Engineer: The site on this bacterial nucleotidyltransferase domain-containing protein mixes greasy helical side chains with acidic groups. How does a nanobody cover the first without leaving the charges unpaired?

The target is: MKTQPTKAQQTNPGPGPADISPEEMEVYRASARRRRMVRLQEVEARYHRAWETARRAAALLKEKYGIRQVWVFGSLVRRERFHSRSDIDLAVPALDDKVWLRAVRDLLDLDPEFSIDLVELEHGSPSLRATVYEEGEEL

The starting nanobody is: DVQLVESGGGLVQPGGSLRLSCAASESISDIPNLAWYRQGPGEQRELVAVIRRDGHPVYADSVKGRFTISRDNAKNMVYLLMSNLRPEDTAVYYCNRNKPFPWGQGTQVTVSS

Modelled complex:
């Protein structure tokens, strides 16, 4: 504690960082570190749950609809890009429209935590196809 | 997250037409699938139509031939043109990028004589 009790300051409009005592600043910093660690742990747990859901989705597509190739791509295959709002991105070869509609409905209901984007390679952009071929993981 | 806001609903007579609009808060150019769903009174939400990034549409059998989905990536808009409307088309219509959450407020379509 400083020798002068400047903490009693009351009426200064627009206080900035310079008006915060070293002790108050450390409380803010400690709290920020704690929140950051909690967020990192939550994202890590979510990442593992996302992979579990992606594998369940691929199994469903293969077993129920006979889809032979399923790739995961996007943030799941690049861990550093995965965050608290990341979706699960799956790619497949083009499907018959009725099969595609049924698959999309099933995937929407599979896990309420995750949005699963199902894209057909033939209907994607050239950059999407390149991403899937270069970075994707076949399940 | 992209916010999607539905509009254009209203009261129409059977056989009438209506165009629904969905305005996106951000670019939709990279969104692979954009959809319209509907939910009638006491019913489960039903997928009505999907428009893929390349403009290829897919329709539920119940609306095929009567509804047309389109997207305008430059304007960040999705549309549903509904023709030859029937009383069973009465529902709240929702625009969604095929995510379980969030759902917008929707827009009410009522078809009654």
């Amino acid at each position: 504690m400083k020798t002068q009790p400047t903490k009693a300051q009351q009426t200064n409009p627009g206080p900035g960082p310079a008006d915060i005592s070293p002790e108050e600043m450390e409380v803010y910093r400690a709290s920020a570190r704690r929140r950051r660690m909690v967020r990192l742990q939550e994202v890590e747990a979510r990442y593992h749950r996302a992979w579990e859901t992606a594998r369940r989705a691929a199994a469903l597509l293969k077993e129920k609809y006979g889809i032979r190739q399923v790739w995961v791509f996007g943030s799941l295959v690049r861990r550093e890009r995965f965050h608290s709002r990341s979706d699960i991105d799956l790619a497949v070869p083009a499907l018959d429209d009725k099969v595609w509609l049924r698959a999309v409905r099933d995937l929407l209901d599979l896990d309420p935590e995750f949005s699963i984007d199902l894209v057909e390679l033939e209907h994607g952009s050239p950059s999407l196809r390149a991403t899937v071929y270069e970075e994707g993981e076949e399940l | 997250d992209v916010q999607l806001v539905e509009s254009g609903g209203g009261l129409v007579q059977p056989g009438g037409s209506l165009r629904l609009s969905c305005a996106a808060s951000e670019s939709i150019s990279d969104i692979p699938n954009l959809a319209w769903y509907r939910q009638g009174p006491g019913e489960q939400r039903e997928l009505v139509a999907v428009i893929r990034r390349d403009g290829h549409p897919v329709y539920a059998d119940s609306v095929k031939g009567r509804f047309t989905i389109s997207r305008d990536n430059a304007k960040n808009m999705v549309y549903l043109l509904m023709s030859n409307l029937r009383p069973e088309d009465t529902a709240v219509y929702y625009c969604n990028r095929n995510k379980p959450f969030p759902w917008g407020q929707g827009t009410q379509v009522t078809v009654s004589s």

Analyst: Every structure and binding change here is a computational prediction, not an observation. Numbering runs sequentially along each chain, with no antibody scheme. Initially, the binder's CDR2 and framework meet the target's helix around Trp100, while CDR1 and CDR3 reach the strand around Asp117 and nearby loops. Each mutant is compared with the baseline, the best design so far.

Engineer: Is binding preserved, improved, or reduced following p.Phe101Tyr in CDR3?

Analyst: Preserved, by prediction, so the baseline stays. Phenylalanine only grazes the target's Pro112, and tyrosine finds no lasting partner, so its hydroxyl seems to add little.

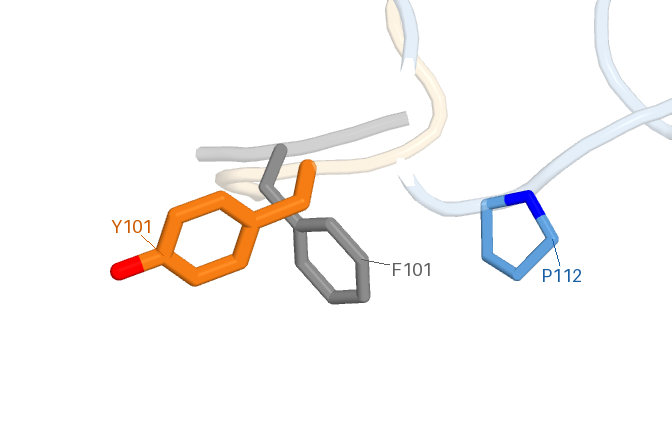
The p.Phe101Tyr substitution near target Pro112, with the old side chain gray, the new one orange and target residues blue. In every panel, a dashed line is a polar contact in that particular model; some don't hold up in repeat predictions, and the text doesn't count them.

Engineer: Is p.Asp54Glu in CDR2 harmful or helpful?

Analyst: Neither, apparently, in the model, and it is not kept. Aspartate touches and hydrogen-bonds to the target's His123. The longer glutamate only touches it, but binder Arg52 picks up a hydrogen bond to that histidine, perhaps compensating.

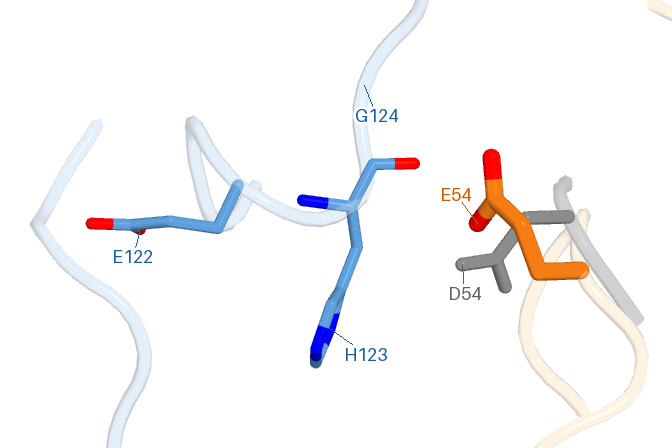
The p.Asp54Glu substitution with target Glu122, His123 and Gly124.

Engineer: What would you expect from p.Asn98Asp in CDR3?

Analyst: Expect weaker binding, likely; we keep asparagine. It lies at the edge of the target's Val104, Leu108 and Ile116. The aspartate mutant has no reliable pose, so I can only infer that a negative charge is unwelcome beside these hydrophobic groups.

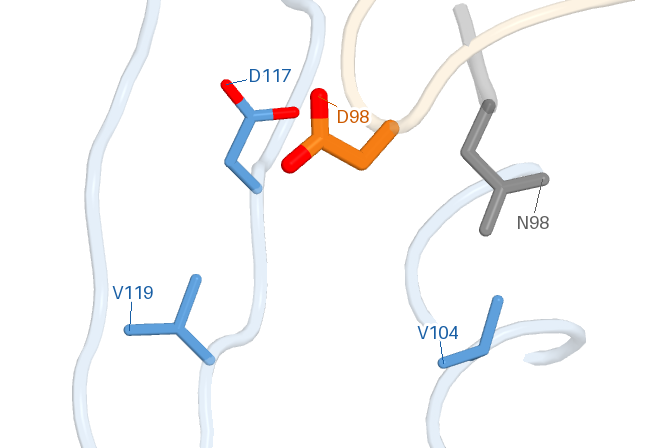
The p.Asn98Asp mutant laid onto the baseline pose, with target Val104, Asp117 and Val119.

Engineer: Is p.Asn33Leu in CDR1 worth pursuing for binding?

Analyst: Not for binding; the prediction is about unchanged. Asparagine rests against the target's Trp100 and hydrogen-bonds to the backbone of Leu118. Leucine keeps Trp100 and adds Val104 but cannot make that bond, and CDR2 loses hydrogen bonds too. The gains and losses may cancel.

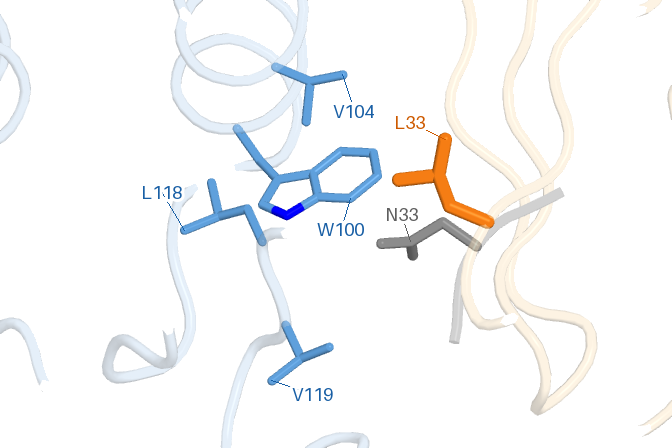
The p.Asn33Leu substitution with target Trp100, Val104, Leu118 and Val119.

Engineer: Is p.Val58Thr in CDR2 likely to strengthen binding?

Analyst: Yes, the model says so, and this becomes the baseline. Valine contacts the target's Asp97 and Leu101; threonine also reaches Trp100. A similar shape with a hydroxyl plausibly suits this half-polar spot, though no hydrogen bond from it appears. The gain comes despite binder Arg52 losing its salt bridge to Asp97 and binder Val50 leaving Trp100.

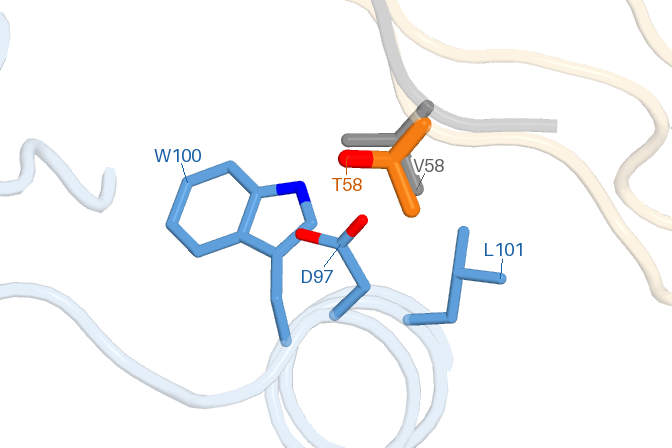
The p.Val58Thr substitution with target Asp97, Trp100 and Leu101.

Engineer: Does p.His56Tyr, also in CDR2, preserve, improve, or reduce binding?

Analyst: It improves predicted binding greatly, and joins Thr58 in the baseline. Histidine lies against the target's His123 alone. Tyrosine holds that contact while also touching and hydrogen-bonding to Asp97. Its longer reach probably lets it link both residues, giving the carboxylate a polar partner.

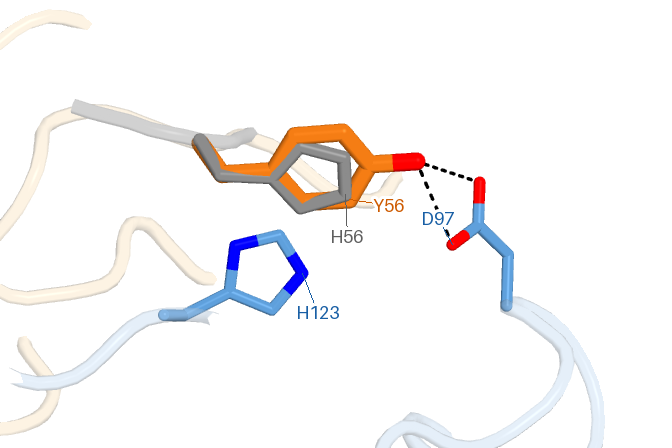
The p.His56Tyr substitution with target Asp97 and His123.

Engineer: Would p.Pro100Arg in CDR3 be harmful or helpful?

Analyst: Harmful, apparently, as modelled, so proline stays. Both touch the target's Pro112, and arginine adds a salt bridge to Asp109 and a hydrogen bond to the Leu108 backbone. However, binder Arg97 loses its salt bridge to target Asp87, which binder Lys99 takes up, and binder Trp103 leaves Leu108. Proline's rigidity may help arrange the loop.

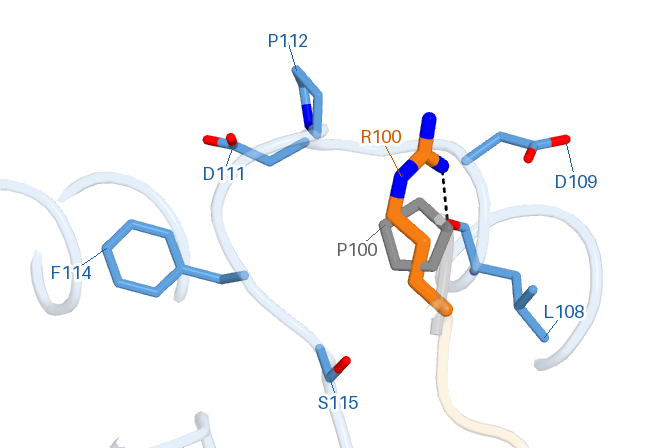
The p.Pro100Arg substitution with target Leu108, Asp109, Pro112 and neighbouring loop residues.

Engineer: What should I expect if p.Arg52His is applied to CDR2?

Analyst: Expect much weaker binding; it is set aside. Arginine lies against the target's Trp100 and His123 and forms a salt bridge with Glu120. The mutant cannot be placed with confidence. Histidine is shorter and mostly neutral, so it presumably cannot do both jobs.

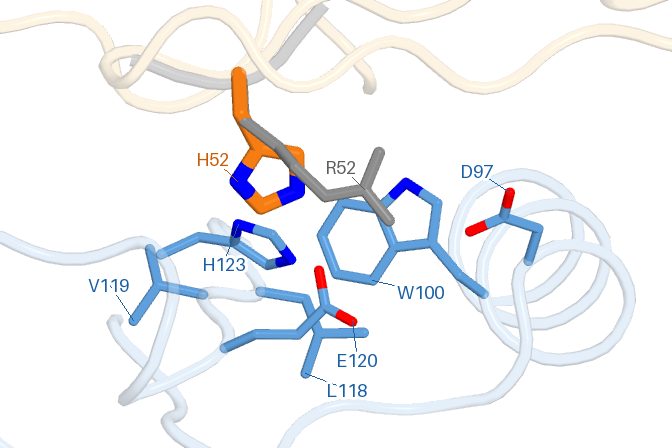
The p.Arg52His mutant laid onto the baseline pose, with target residues including Trp100, Glu120 and His123.

Engineer: Is the p.Asn98Leu mutant worth pursuing?

Analyst: Not for binding, which is computed to be much the same. Where asparagine only brushes the target, leucine settles against its Trp100 and Val104, but binder Tyr37 and Trp103 lose Leu108, and binder Pro100 loses Pro112. This position seems to accept a neutral replacement more readily than an acidic one.

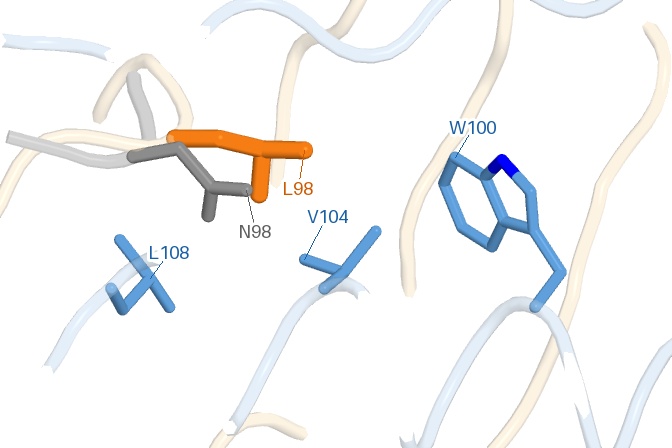
The p.Asn98Leu substitution with target Trp100, Val104 and Leu108.

Engineer: Is p.Tyr59Phe in CDR2 likely to strengthen binding?

Analyst: No, it is predicted to be neutral, and the baseline stands. Either ring scarcely reaches the target's Leu101, so the hydroxyl appears to matter little here.

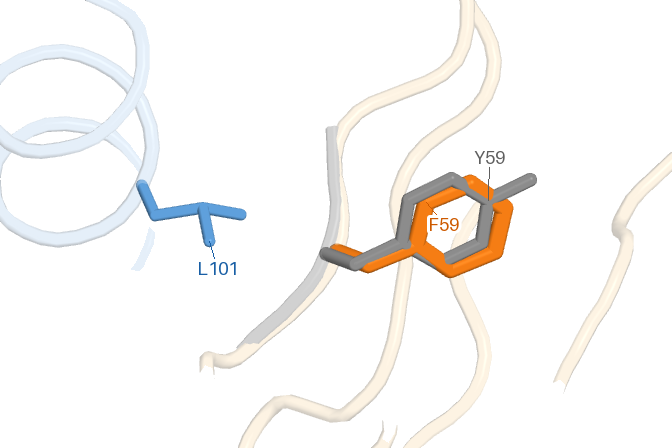
The p.Tyr59Phe substitution near target Leu101.

Engineer: Is binding preserved, improved, or reduced with p.Thr58Phe?

Analyst: Sharply reduced, by prediction, so threonine remains. It nestles among the target's Asp97, Trp100 and Leu101, whereas phenylalanine yields no trustworthy pose. Since valine also fits, the ring is probably too bulky.

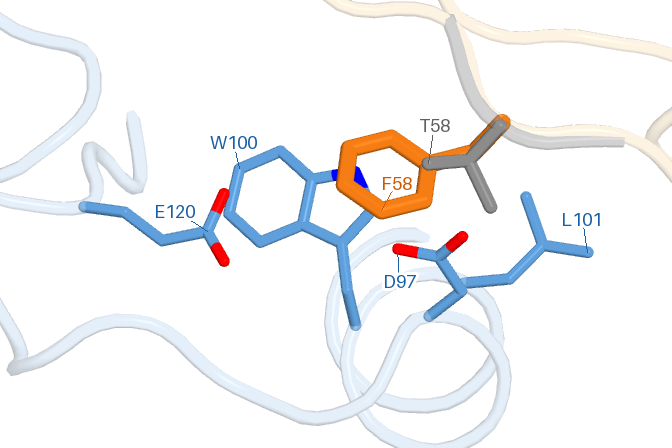
The p.Thr58Phe mutant laid onto the baseline pose, with target Asp97, Trp100, Leu101 and Glu120.

Engineer: Is p.Lys99Ser in CDR3 harmful or helpful?

Analyst: Helpful, the model suggests, and it enters the baseline. Lysine by now merely leans on the target's Ser115, while serine hydrogen-bonds to it. Binder Asn98 also gains a hydrogen bond to the target's Val104 backbone, and binder Tyr37 reaches Arg105. A shorter side chain may let the loop seat better.

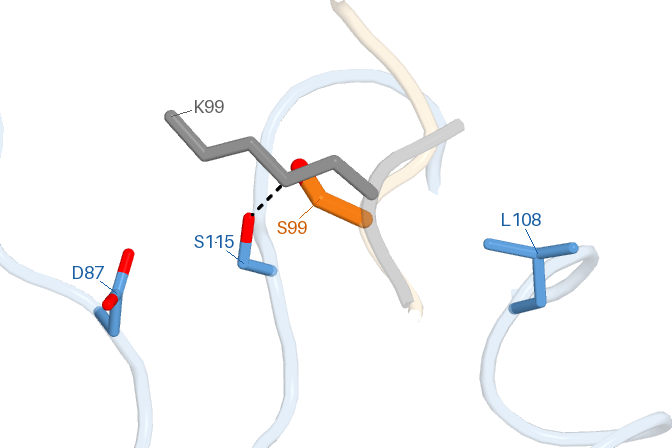
The p.Lys99Ser substitution with target Asp87, Leu108 and Ser115.

Engineer: What would you expect from p.Arg52Met?

Analyst: Expect far weaker binding, so arginine stays. No dependable pose emerges. Methionine might mimic arginine's packing against the target's Trp100 and His123, but cannot pair with Glu120. Together with histidine, this suggests that the positive charge matters as well as length.

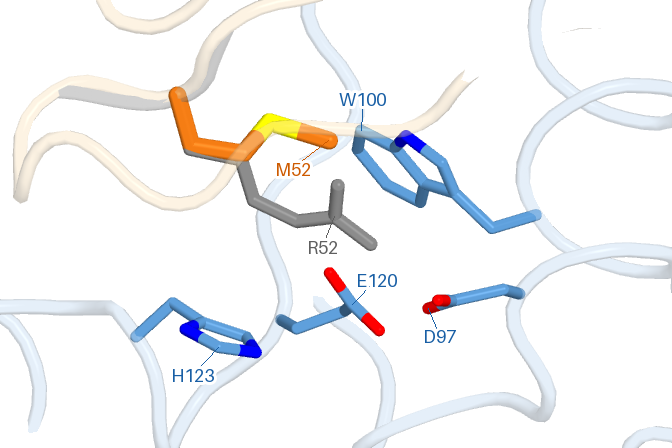
The p.Arg52Met mutant laid onto the baseline pose, with target Asp97, Trp100, Glu120 and His123.

Engineer: Is p.Phe101Ser worth pursuing for binding?

Analyst: No, predicted binding is roughly level, and we keep phenylalanine. Its faint touch on the target's Pro112 disappears, as does binder Tyr37's contact with Arg105. With both tyrosine and serine tolerated, this position looks peripheral.

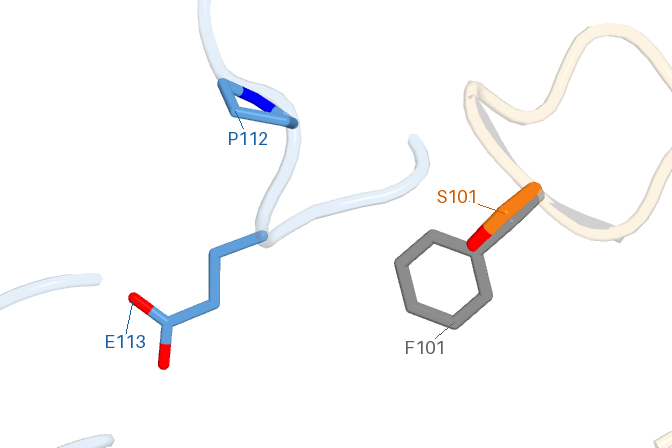
The p.Phe101Ser substitution with target Pro112 and Glu113.

Engineer: With Ser99 in place, is p.Arg52His likely to strengthen binding?

Analyst: No, it is again predicted to weaken it severely, and is dropped. Arginine still engages the target's Trp100, His123 and Glu120, and histidine again gives no convincing pose. The change in CDR3 does not seem to compensate.

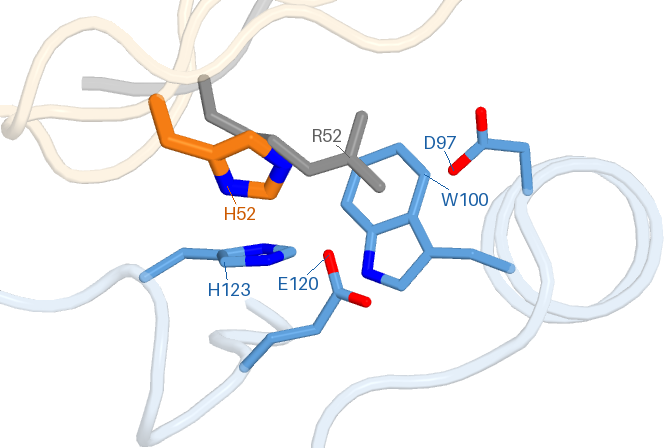
The p.Arg52His substitution on the Ser99 baseline, with target Asp97, Trp100, Glu120 and His123.

Engineer: Which design comes out best overall?

Analyst: The one carrying p.Val58Thr, p.His56Tyr and p.Lys99Ser. It is predicted to bind far better than the start, with a confidently modelled interface.

Its sequence is: DVQLVESGGGLVQPGGSLRLSCAASESISDIPNLAWYRQGPGEQRELVAVIRRDGYPTYADSVKGRFTISRDNAKNMVYLLMSNLRPEDTAVYYCNRNSPFPWGQGTQVTVSS

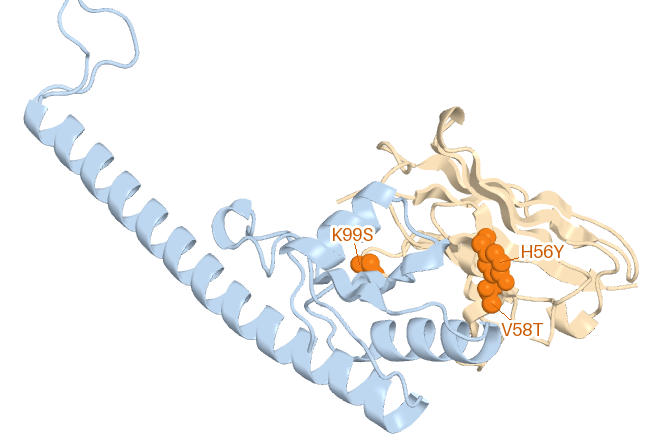
The final complex, with the target pale blue, the binder pale orange and side chains that differ from the start as orange spheres.

Engineer: So what does this target want from a binder?

Analyst: The predictions favor a CDR2 with long, positive Arg52 for the target's Glu120 and Trp100, aromatic Tyr56 linking Asp97 and His123, and compact Thr58 against the helix. In CDR3 they favor small, polar Ser99 facing target Ser115, with Pro100 retained. Binder Arg97 pairs with Asp87 and Asp117, and framework Tyr37, Leu47 and Trp103 cover the helix, though these contacts are not probed by substitution. Binder positions 33, 54, 59 and 101 tolerate the changes tried, without gain. The predictions argue against replacing Arg52, bulk at 58, an acid at 98, and arginine at 100, despite its new salt bridge.